# Side-chain replacements in a nanobody designed against HypA

The target was HypA, a hydrogenase maturation nickel metallochaperone from Bacillota: MHEGAVCTEIIDIVSRAAAANDIRKVDEIILSVGPYSCLNPGQLNFYFEVAREGTCMAQASILVERDEALTGVSQMYIREIRGE

The starting nanobody (VHH), numbered sequentially along its chain, was: QVQLVETGGGLVQAGGSLRLSCAASGNISSFDRMGWYRQAPGKQRELVAAIKSDGSTEYADSVQGRFTISRDNAKNAVYLQMNSLTPEDTAVYFCNARYVKKGKRFKMSYYWGQGTQVTVSS

This is the structural model for those sequences.
């Protein structure tokens, strides 16, 4: 799993959701990952802090939570998006 | 706390049909979108079908014309009718519901069921 690629996908998904709902500012994104995921939250946020510039997520952070119900090796999904 | 429970999965021969049901513990009219995703071994979870609160539907290209999503507010449930099944449809099927709260604080939340196995033999 490559944190840069995951970061790009998160930005695409959140940008589309925010546009569809007229949201100007996102401040938190909660990502659920399975117990076998090798995703590094620190590395993901390192990529995100650069990639978020110029988007509605410019001041947002990604919180990574483990979800035992996600049985796939790379399984993940956005659980929640918060903002204004 | 929302709970989603899938039923109707099982083993079926290619060409057969199954009907999946998703029962919710909360009122399904409070979700702006409900739907079905599936995940085959070693693959990413993919959208299968979704139905919005206004009744509009969305389908993955691979299931268009074979699967039908519907909702029944009286039974507080969403259904997926799956026809003309092929081995490529083998996966765990997950019910999903999206909640959107608007106002001064925006929140978009996704709820997932535990999944039901669908296996299509050749």
């Amino acid at each position: 799993m490559h944190e840069g690629a995951v970061c790009t996908e998160i930005i695409d998904i959140v940008s589309r959701a925010a546009a569809a709902n007229d949201i100007r500012k996102v401040d938190e994104i909660i990502l659920s990952v399975g117990p076998y995921s090798c995703l590094n939250p620190g590395q993901l946020n390192f990529y995100f802090e650069v990639a978020r510039e110029g988007t509605c997520m410019a001041q947002a952070s990604i919180l990574v939570e483990r979800d035992e119900a996600l049985t796939g090796v790379s399984q993940m999904y956005i659980r929640e998006i918060r903002g204004e | 706390q929302v709970q989603l429970v899938e039923t109707g999965g099982g083993l079926v021969q290619a060409g057969g049909s199954l009907r999946l049901s998703c029962a919710a513990s909360g009122n399904i009219s409070s979700f702006d979108r409900m739907g079905w995703y599936r995940q085959a071994p070693g693959k990413q979870r993919e959208l299968v079908a979704a139905i919005k609160s206004d009744g509009s539907t969305e389908y993955a290209d691979s299931v268009q014309g074979r699967f039908t999503i519907s909702r029944d507010n009286a039974k507080n449930a969403v259904y997926l009718q799956m026809n003309s099944l092929t081995p490529e449809d083998t996966a765990v099927y997950f019910c999903n519901a999206r909640y959107v709260k608007k106002g001064k604080r925006f929140k978009m939340s996704y709820y997932w069921g535990q999944g039901t196995q669908v296996t299509v033999s050749s």

All structures and effects on binding were computed by a predictive model rather than measured.

## 1. p.Phe106Ile and p.Tyr110Phe

The first candidate altered two CDR3 residues of the starting design, the initial reference. Phe106 lay against target Ile23, Ile81 and Gly83, and Tyr110 against target Ile78 and Arg79; their backbones hydrogen-bonded to Gly83 and Arg79, respectively. By the model's reckoning, this was a far weaker binder. No reliable pose emerged, and the two effects could not be separated.

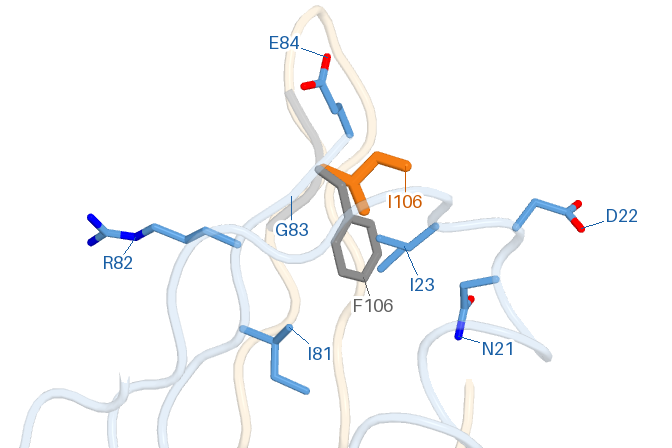
The p.Phe106Ile site near target Ile23, Ile81 and Gly83, with the old side chain gray, the new one orange and target residues blue. Here and below, any dashes link polar atoms that lie close in one sampled model; a bond that most other predictions lack is treated as absent in the text.

## 2. p.Met108Leu

Met108, in CDR3, touched target Ala17 and Ile81 and paired its backbone with the latter. Predicted binding was preserved under p.Met108Leu, and the reference stood. Leucine, similarly sized and hydrophobic, kept both interactions with Ile81, which apparently sufficed although contact with Ala17 and the framework's hold on target Gln75 lapsed.

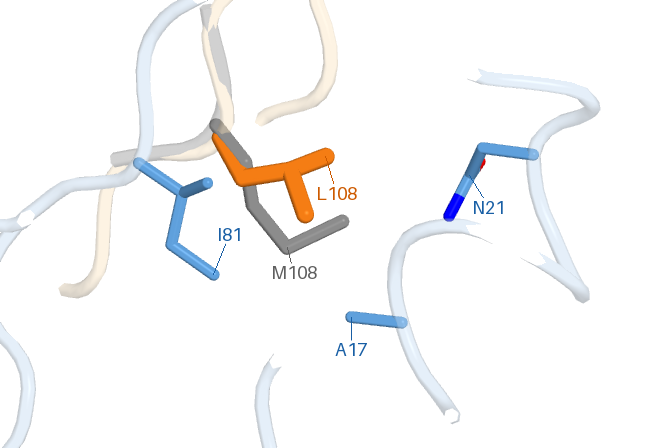
The p.Met108Leu site with target Ala17, Asn21 and Ile81.

## 3. p.Lys107Tyr and p.Tyr110Val

Lys107 rested on target Glu80, and Tyr110 on target Ile78 and Arg79. The model flagged the double replacement as probably looser than the reference. Tyr107 hydrogen-bonded to Glu80 and reached target Arg82, while Val110 kept its backbone bond but packed on target Tyr77 instead. Lost charge complementarity with Glu80 or poorer packing at 110 could have been responsible.

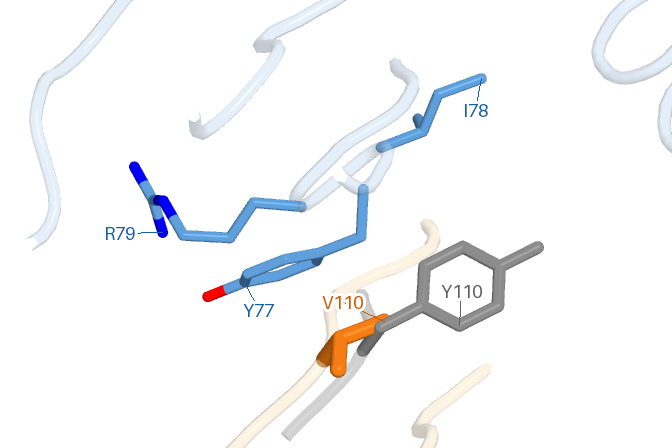
The p.Tyr110Val site with target Tyr77, Ile78 and Arg79.

## 4. p.Phe106Ile

Here only Phe106, the ring against target Ile23, Ile81 and Gly83, was replaced. With p.Phe106Ile applied, binding was expected to weaken greatly. Again no dependable pose was found, so this replacement alone could account for the first candidate's result. The starting interface may have relied on the ring's packing.

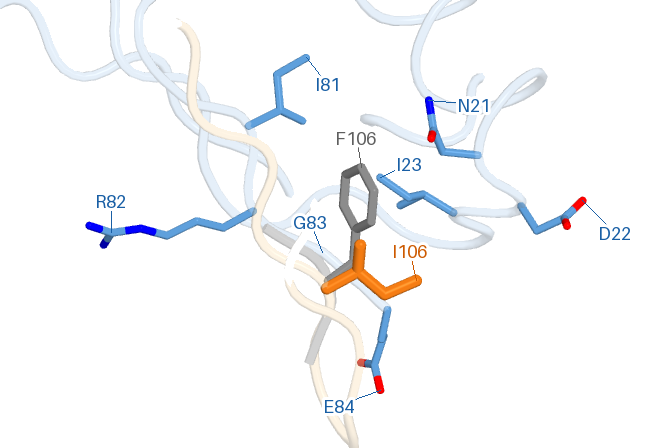
The p.Phe106Ile site with target Asn21 to Ile23 and Ile81 to Glu84.

## 5. p.Arg98Gln and p.Met108Leu

Arg98, in CDR3, had no steady partner, whereas Met108 touched target Ala17 and Ile81. Following both replacements, the modelled complex was more stable, and this candidate became the reference. Gln98 also lacked steady contacts, Leu108 kept the backbone bond, and binder Tyr110 gained packing on Ile81. Because p.Met108Leu alone had been neutral, removing the arginine probably helped, alone or in combination, though the contacts did not show how.

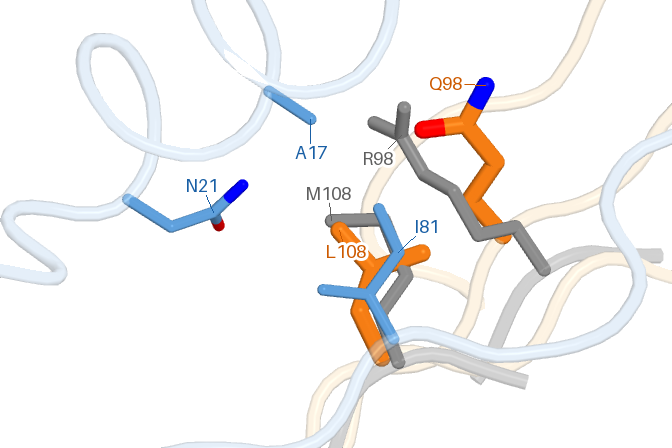
The p.Met108Leu and p.Arg98Gln sites with target Ala17, Asn21 and Ile81.

## 6. p.Arg33Val

Arg33, in CDR1, made no lasting contact with HypA. The model judged the p.Arg33Val variant a far stronger binder, and it became the reference. Valine only grazed target Ala20 and Asn21, but framework Arg45 gained hydrogen bonds to target Ser74 and the Met76 backbone, and framework Leu47 met target Arg16. Removing a long, charged side chain plausibly let the nanobody settle against the helix.

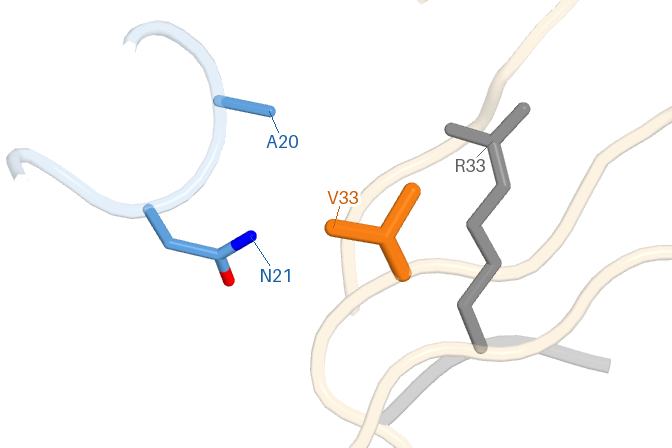
The p.Arg33Val site with target Ala20 and Asn21.

## 7. p.Leu108Ile

In the new reference, Leu108 packed against target Asn21, Ile23 and Ile81. Computed binding was impaired under p.Leu108Ile, which was discarded. Isoleucine kept the same partners and backbone bond, but binder Gln98 lost the contact it had by then formed with target Ala17. Branching nearer the backbone may have disturbed the local fit.

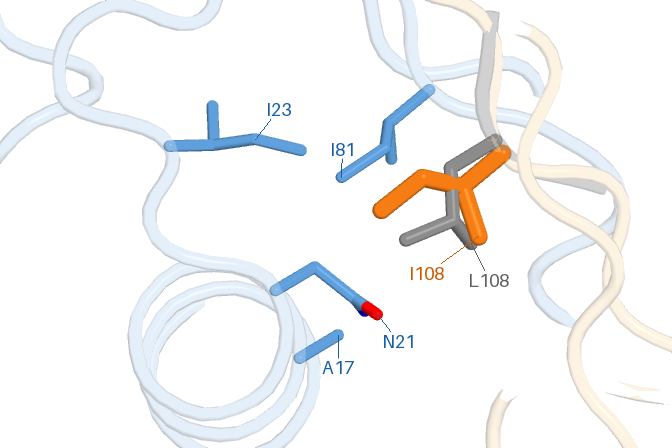
The p.Leu108Ile site with target Ala17, Asn21, Ile23 and Ile81.

## 8. p.Tyr110Asp

Tyr110 now spanned target Ile13, Ala17, Ile78, Arg79 and Ile81, and hydrogen-bonded to the Ile13 backbone. The p.Tyr110Asp candidate was predicted to be probably indistinguishable from the reference, which was retained. Aspartate kept only Ile78, Arg79 and the backbone pairing, while binder Lys52 and Leu108 gained packing on target Ala20 and Ala17, respectively. The ring thus seemed dispensable.

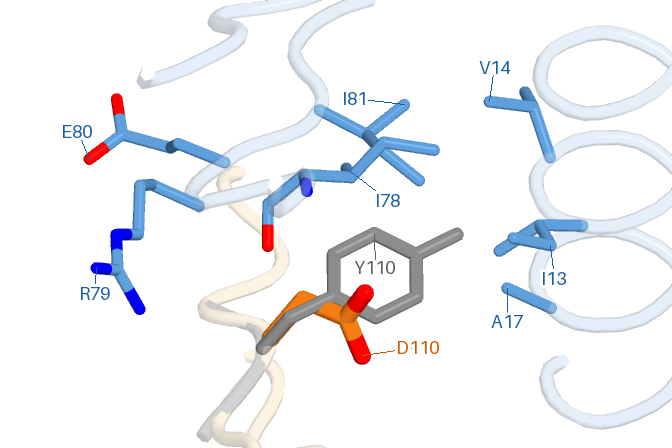
The p.Tyr110Asp site with target Ile13, Ala17 and Ile78 to Ile81.

## 9. p.Arg105His

Arg105, in CDR3, formed a salt bridge with target Asp27 and lay on Gly83. When p.Arg105His was applied, the model expected the association to weaken, and arginine was kept. Histidine touched only target Glu84. Shorter and mostly uncharged, it probably could not compensate for the lost ion pair.

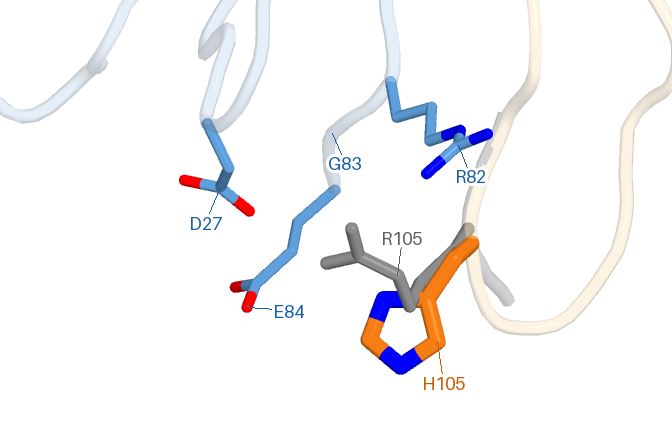
The p.Arg105His site with target Asp27, Gly83 and Glu84.

## 10. p.Tyr110Leu

This candidate replaced Tyr110, which bridged the target helix at Ile13 and Ala17 and the strand around Arg79. Following p.Tyr110Leu, the complex was predicted to be more stable, making it the reference. Leucine gave up the helix but lay along target Ile78 to Ile81 with its backbone bond intact, and binder Leu108 gained Ala17. As with aspartate, removing the ring may have made room, while leucine offered better hydrophobic packing.

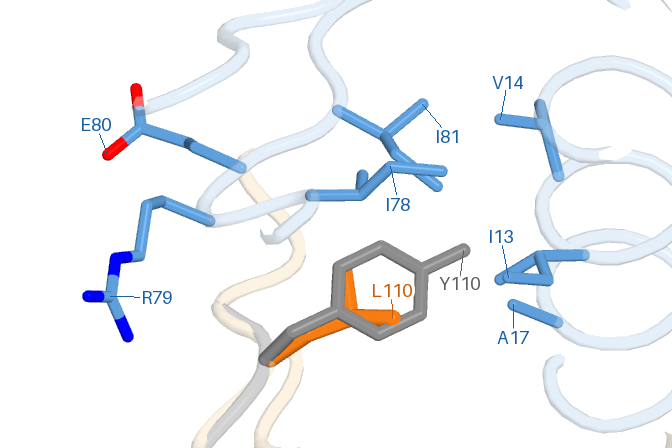
The p.Tyr110Leu site with target Ile13, Ala17 and Ile78 to Ile81.

## 11. p.Val100Thr and p.Leu108Tyr

Val100, in CDR3, brushed target Asn21, while Leu108 sat among target Ala17, Asn21, Ile23 and Ile81. By the model's estimate, the double variant bound far more weakly than the reference. Thr100 remained marginal, and Tyr108 added a hydrogen bond to Asn21, but binder Phe106 lost target Val26 and Ile81, and binder Gln98 lost Ala17. Crowding by tyrosine was plausible, although neither replacement was tested alone.

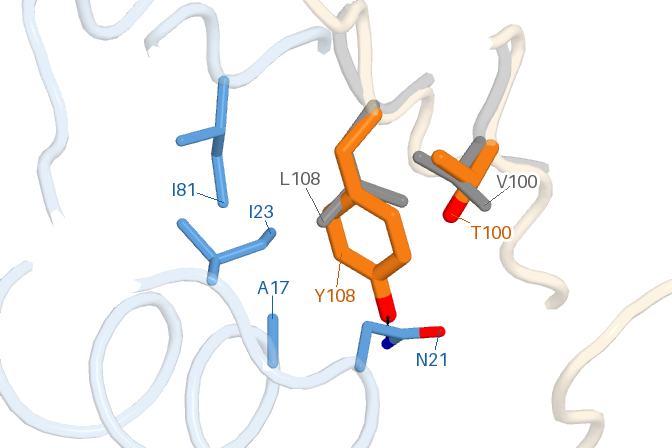
The p.Leu108Tyr and p.Val100Thr sites with target Ala17, Asn21, Ile23 and Ile81.

## 12. p.Phe106Val

Phe106 now covered target Ile23, Val26 and Ile81 to Glu84. Modelled binding was preserved under p.Phe106Val, leaving the reference unchanged. Valine retained only Ile23, Glu84 and the backbone bond to Gly83. The contacts did not explain the contrast with isoleucine, though the strengthened interface may have depended less on the ring.

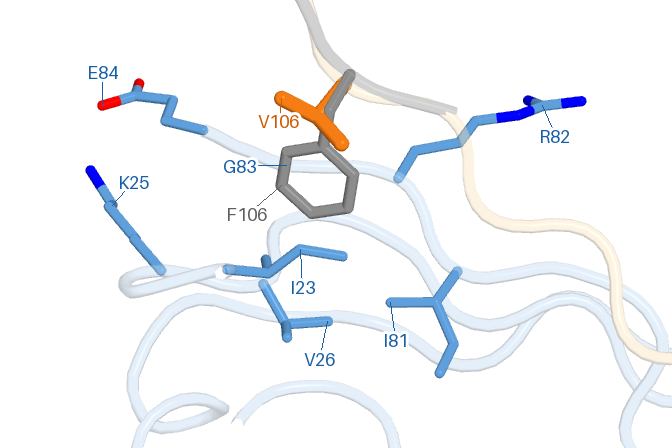
The p.Phe106Val site with target Ile23, Val26 and Ile81 to Glu84.

## 13. p.Leu108Arg

Leu108 occupied the largely hydrophobic site between target Ala17, Asn21, Ile23 and Ile81. The model marked p.Leu108Arg as probably looser than the reference. The pose shifted: Arg108 hydrogen-bonded to the Asn21 backbone, its own backbone paired with target Gly83 instead of Ile81, and framework Gln44 and Arg45 left target Glu9. The site seemed unable to accommodate a long, charged side chain.

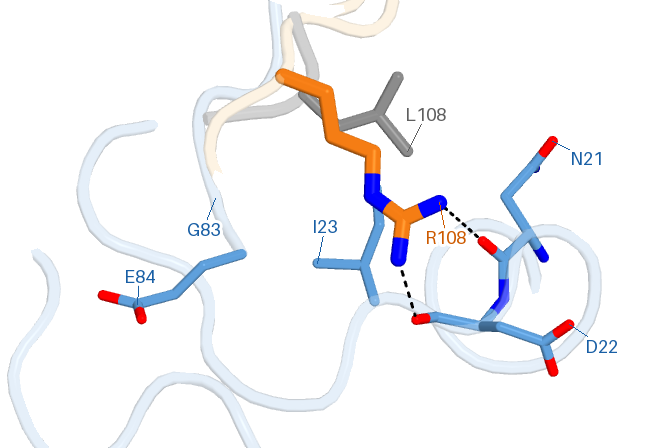
The p.Leu108Arg site with target Asn21, Ile23 and Gly83, the old binder superposed on the new pose.

## 14. p.Lys102Arg and p.Phe106Leu

Lys102, in CDR3, barely reached target Asn21, whereas Phe106 spread over target Ile23, Val26 and Ile81 to Glu84. With both replacements applied, binding was expected to remain about the same, and neither was adopted. Arg102 hydrogen-bonded to the Asn21 backbone, and Leu106 kept the same contacts as valine had, again suggesting tolerance of a smaller hydrophobic residue.

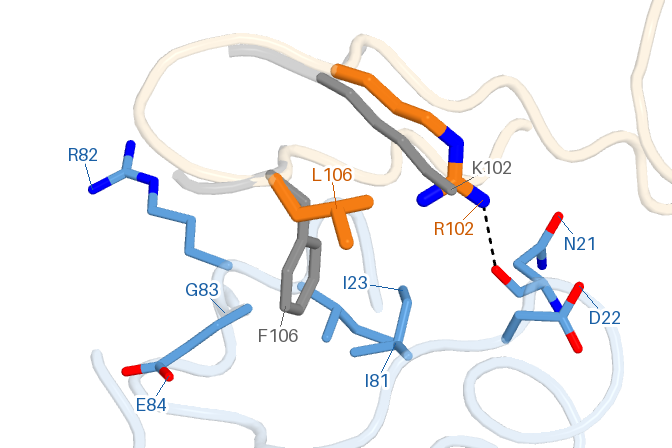
The p.Phe106Leu and p.Lys102Arg sites with target Asn21, Ile23 and Ile81 to Glu84.

## 15. p.Lys52Val

Lys52, in CDR2, packed on target Ala20 and hydrogen-bonded to its backbone. Following p.Lys52Val, the computed complex was about as stable as the reference, which stood. Val52 scarcely touched Ala20, but binder Val33 now packed on it, perhaps offsetting the loss.

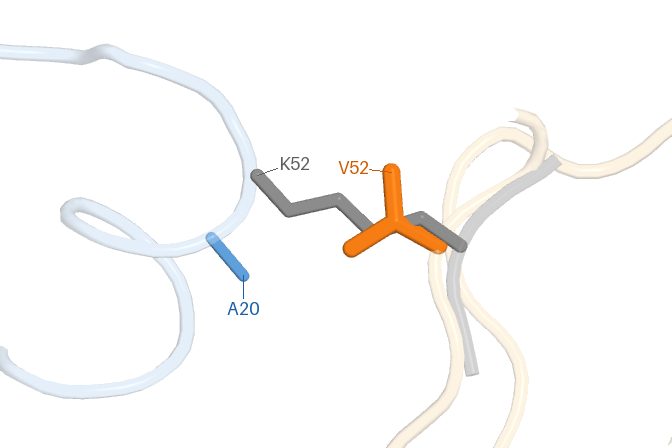
The p.Lys52Val site with target Ala20.

## 16. p.Leu108Trp

Leu108, enclosed by target Ala17, Asn21, Ile23 and Ile81, was exchanged for tryptophan. The model rated this variant a far weaker binder than the reference. Trp108 kept its backbone bond but left Asn21 and Ile23 for target Ile13, and the pose shifted, breaking framework contacts with target Glu9 and Ser74. The indole was probably too bulky.

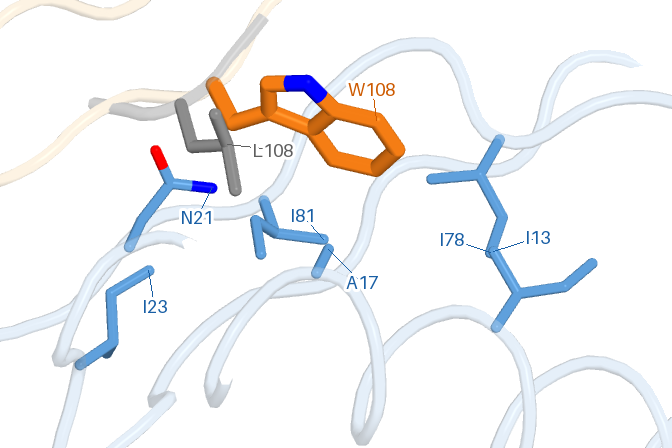
The p.Leu108Trp site with target Ile13, Ala17, Asn21, Ile23 and Ile81.

## 17. p.Glu58Trp

Glu58, in CDR2, formed a salt bridge with target Arg16. Predicted binding was maintained under p.Glu58Trp, which was not carried forward. Tryptophan packed on Arg16, possibly trading the ion pair for a comparable cation–π interaction.

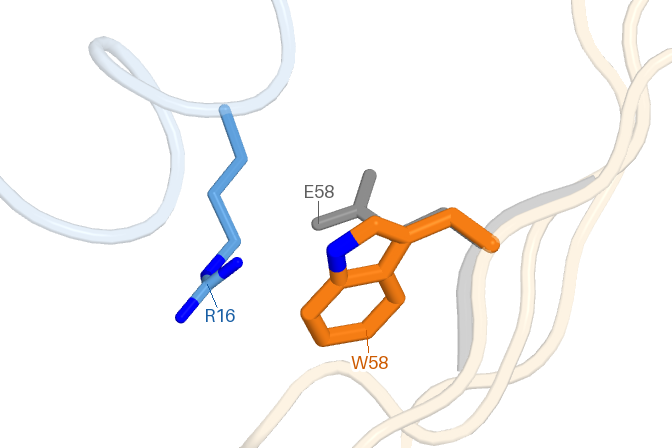
The p.Glu58Trp site with target Arg16.

## The resulting design and the preferences of HypA

The best design was candidate 10, carrying p.Arg33Val, p.Arg98Gln, p.Met108Leu and p.Tyr110Leu. It was predicted to bind far better than the starting nanobody, with a confidently modelled interface.

Its sequence was: QVQLVETGGGLVQAGGSLRLSCAASGNISSFDVMGWYRQAPGKQRELVAAIKSDGSTEYADSVQGRFTISRDNAKNAVYLQMNSLTPEDTAVYFCNAQYVKKGKRFKLSLYWGQGTQVTVSS

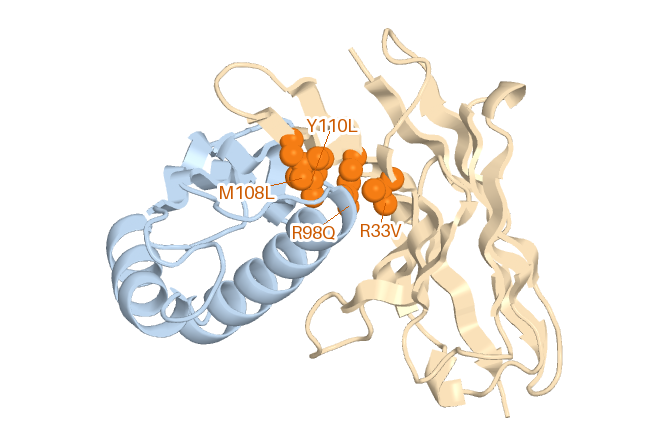
The final complex, with HypA pale blue, the nanobody pale orange and the replaced side chains as orange spheres.

The predictions favored a CDR3 whose backbone paired at positions 106, 108 and 110 with target Gly83, Ile81 and Arg79. Framework Gln44, Arg45 and Trp112 added support around target Glu9, Ile13 and Tyr77. Binder position 108 was demanding: leucine suited it, as did methionine in the starting design, whereas isoleucine, arginine, tryptophan and, alongside another replacement, tyrosine fared worse. Leucine was preferred at 110, and arginine over histidine at 105, opposite target Asp27. Phenylalanine was the safest choice at 106, where smaller hydrophobic residues were tolerated only in the improved design, while 52 and 58 each accepted a change of chemistry. Near target Ala17 to Asn21, the predictions favored neutral side chains at binder 33 and probably 98, and avoiding long, charged ones that lacked a partner.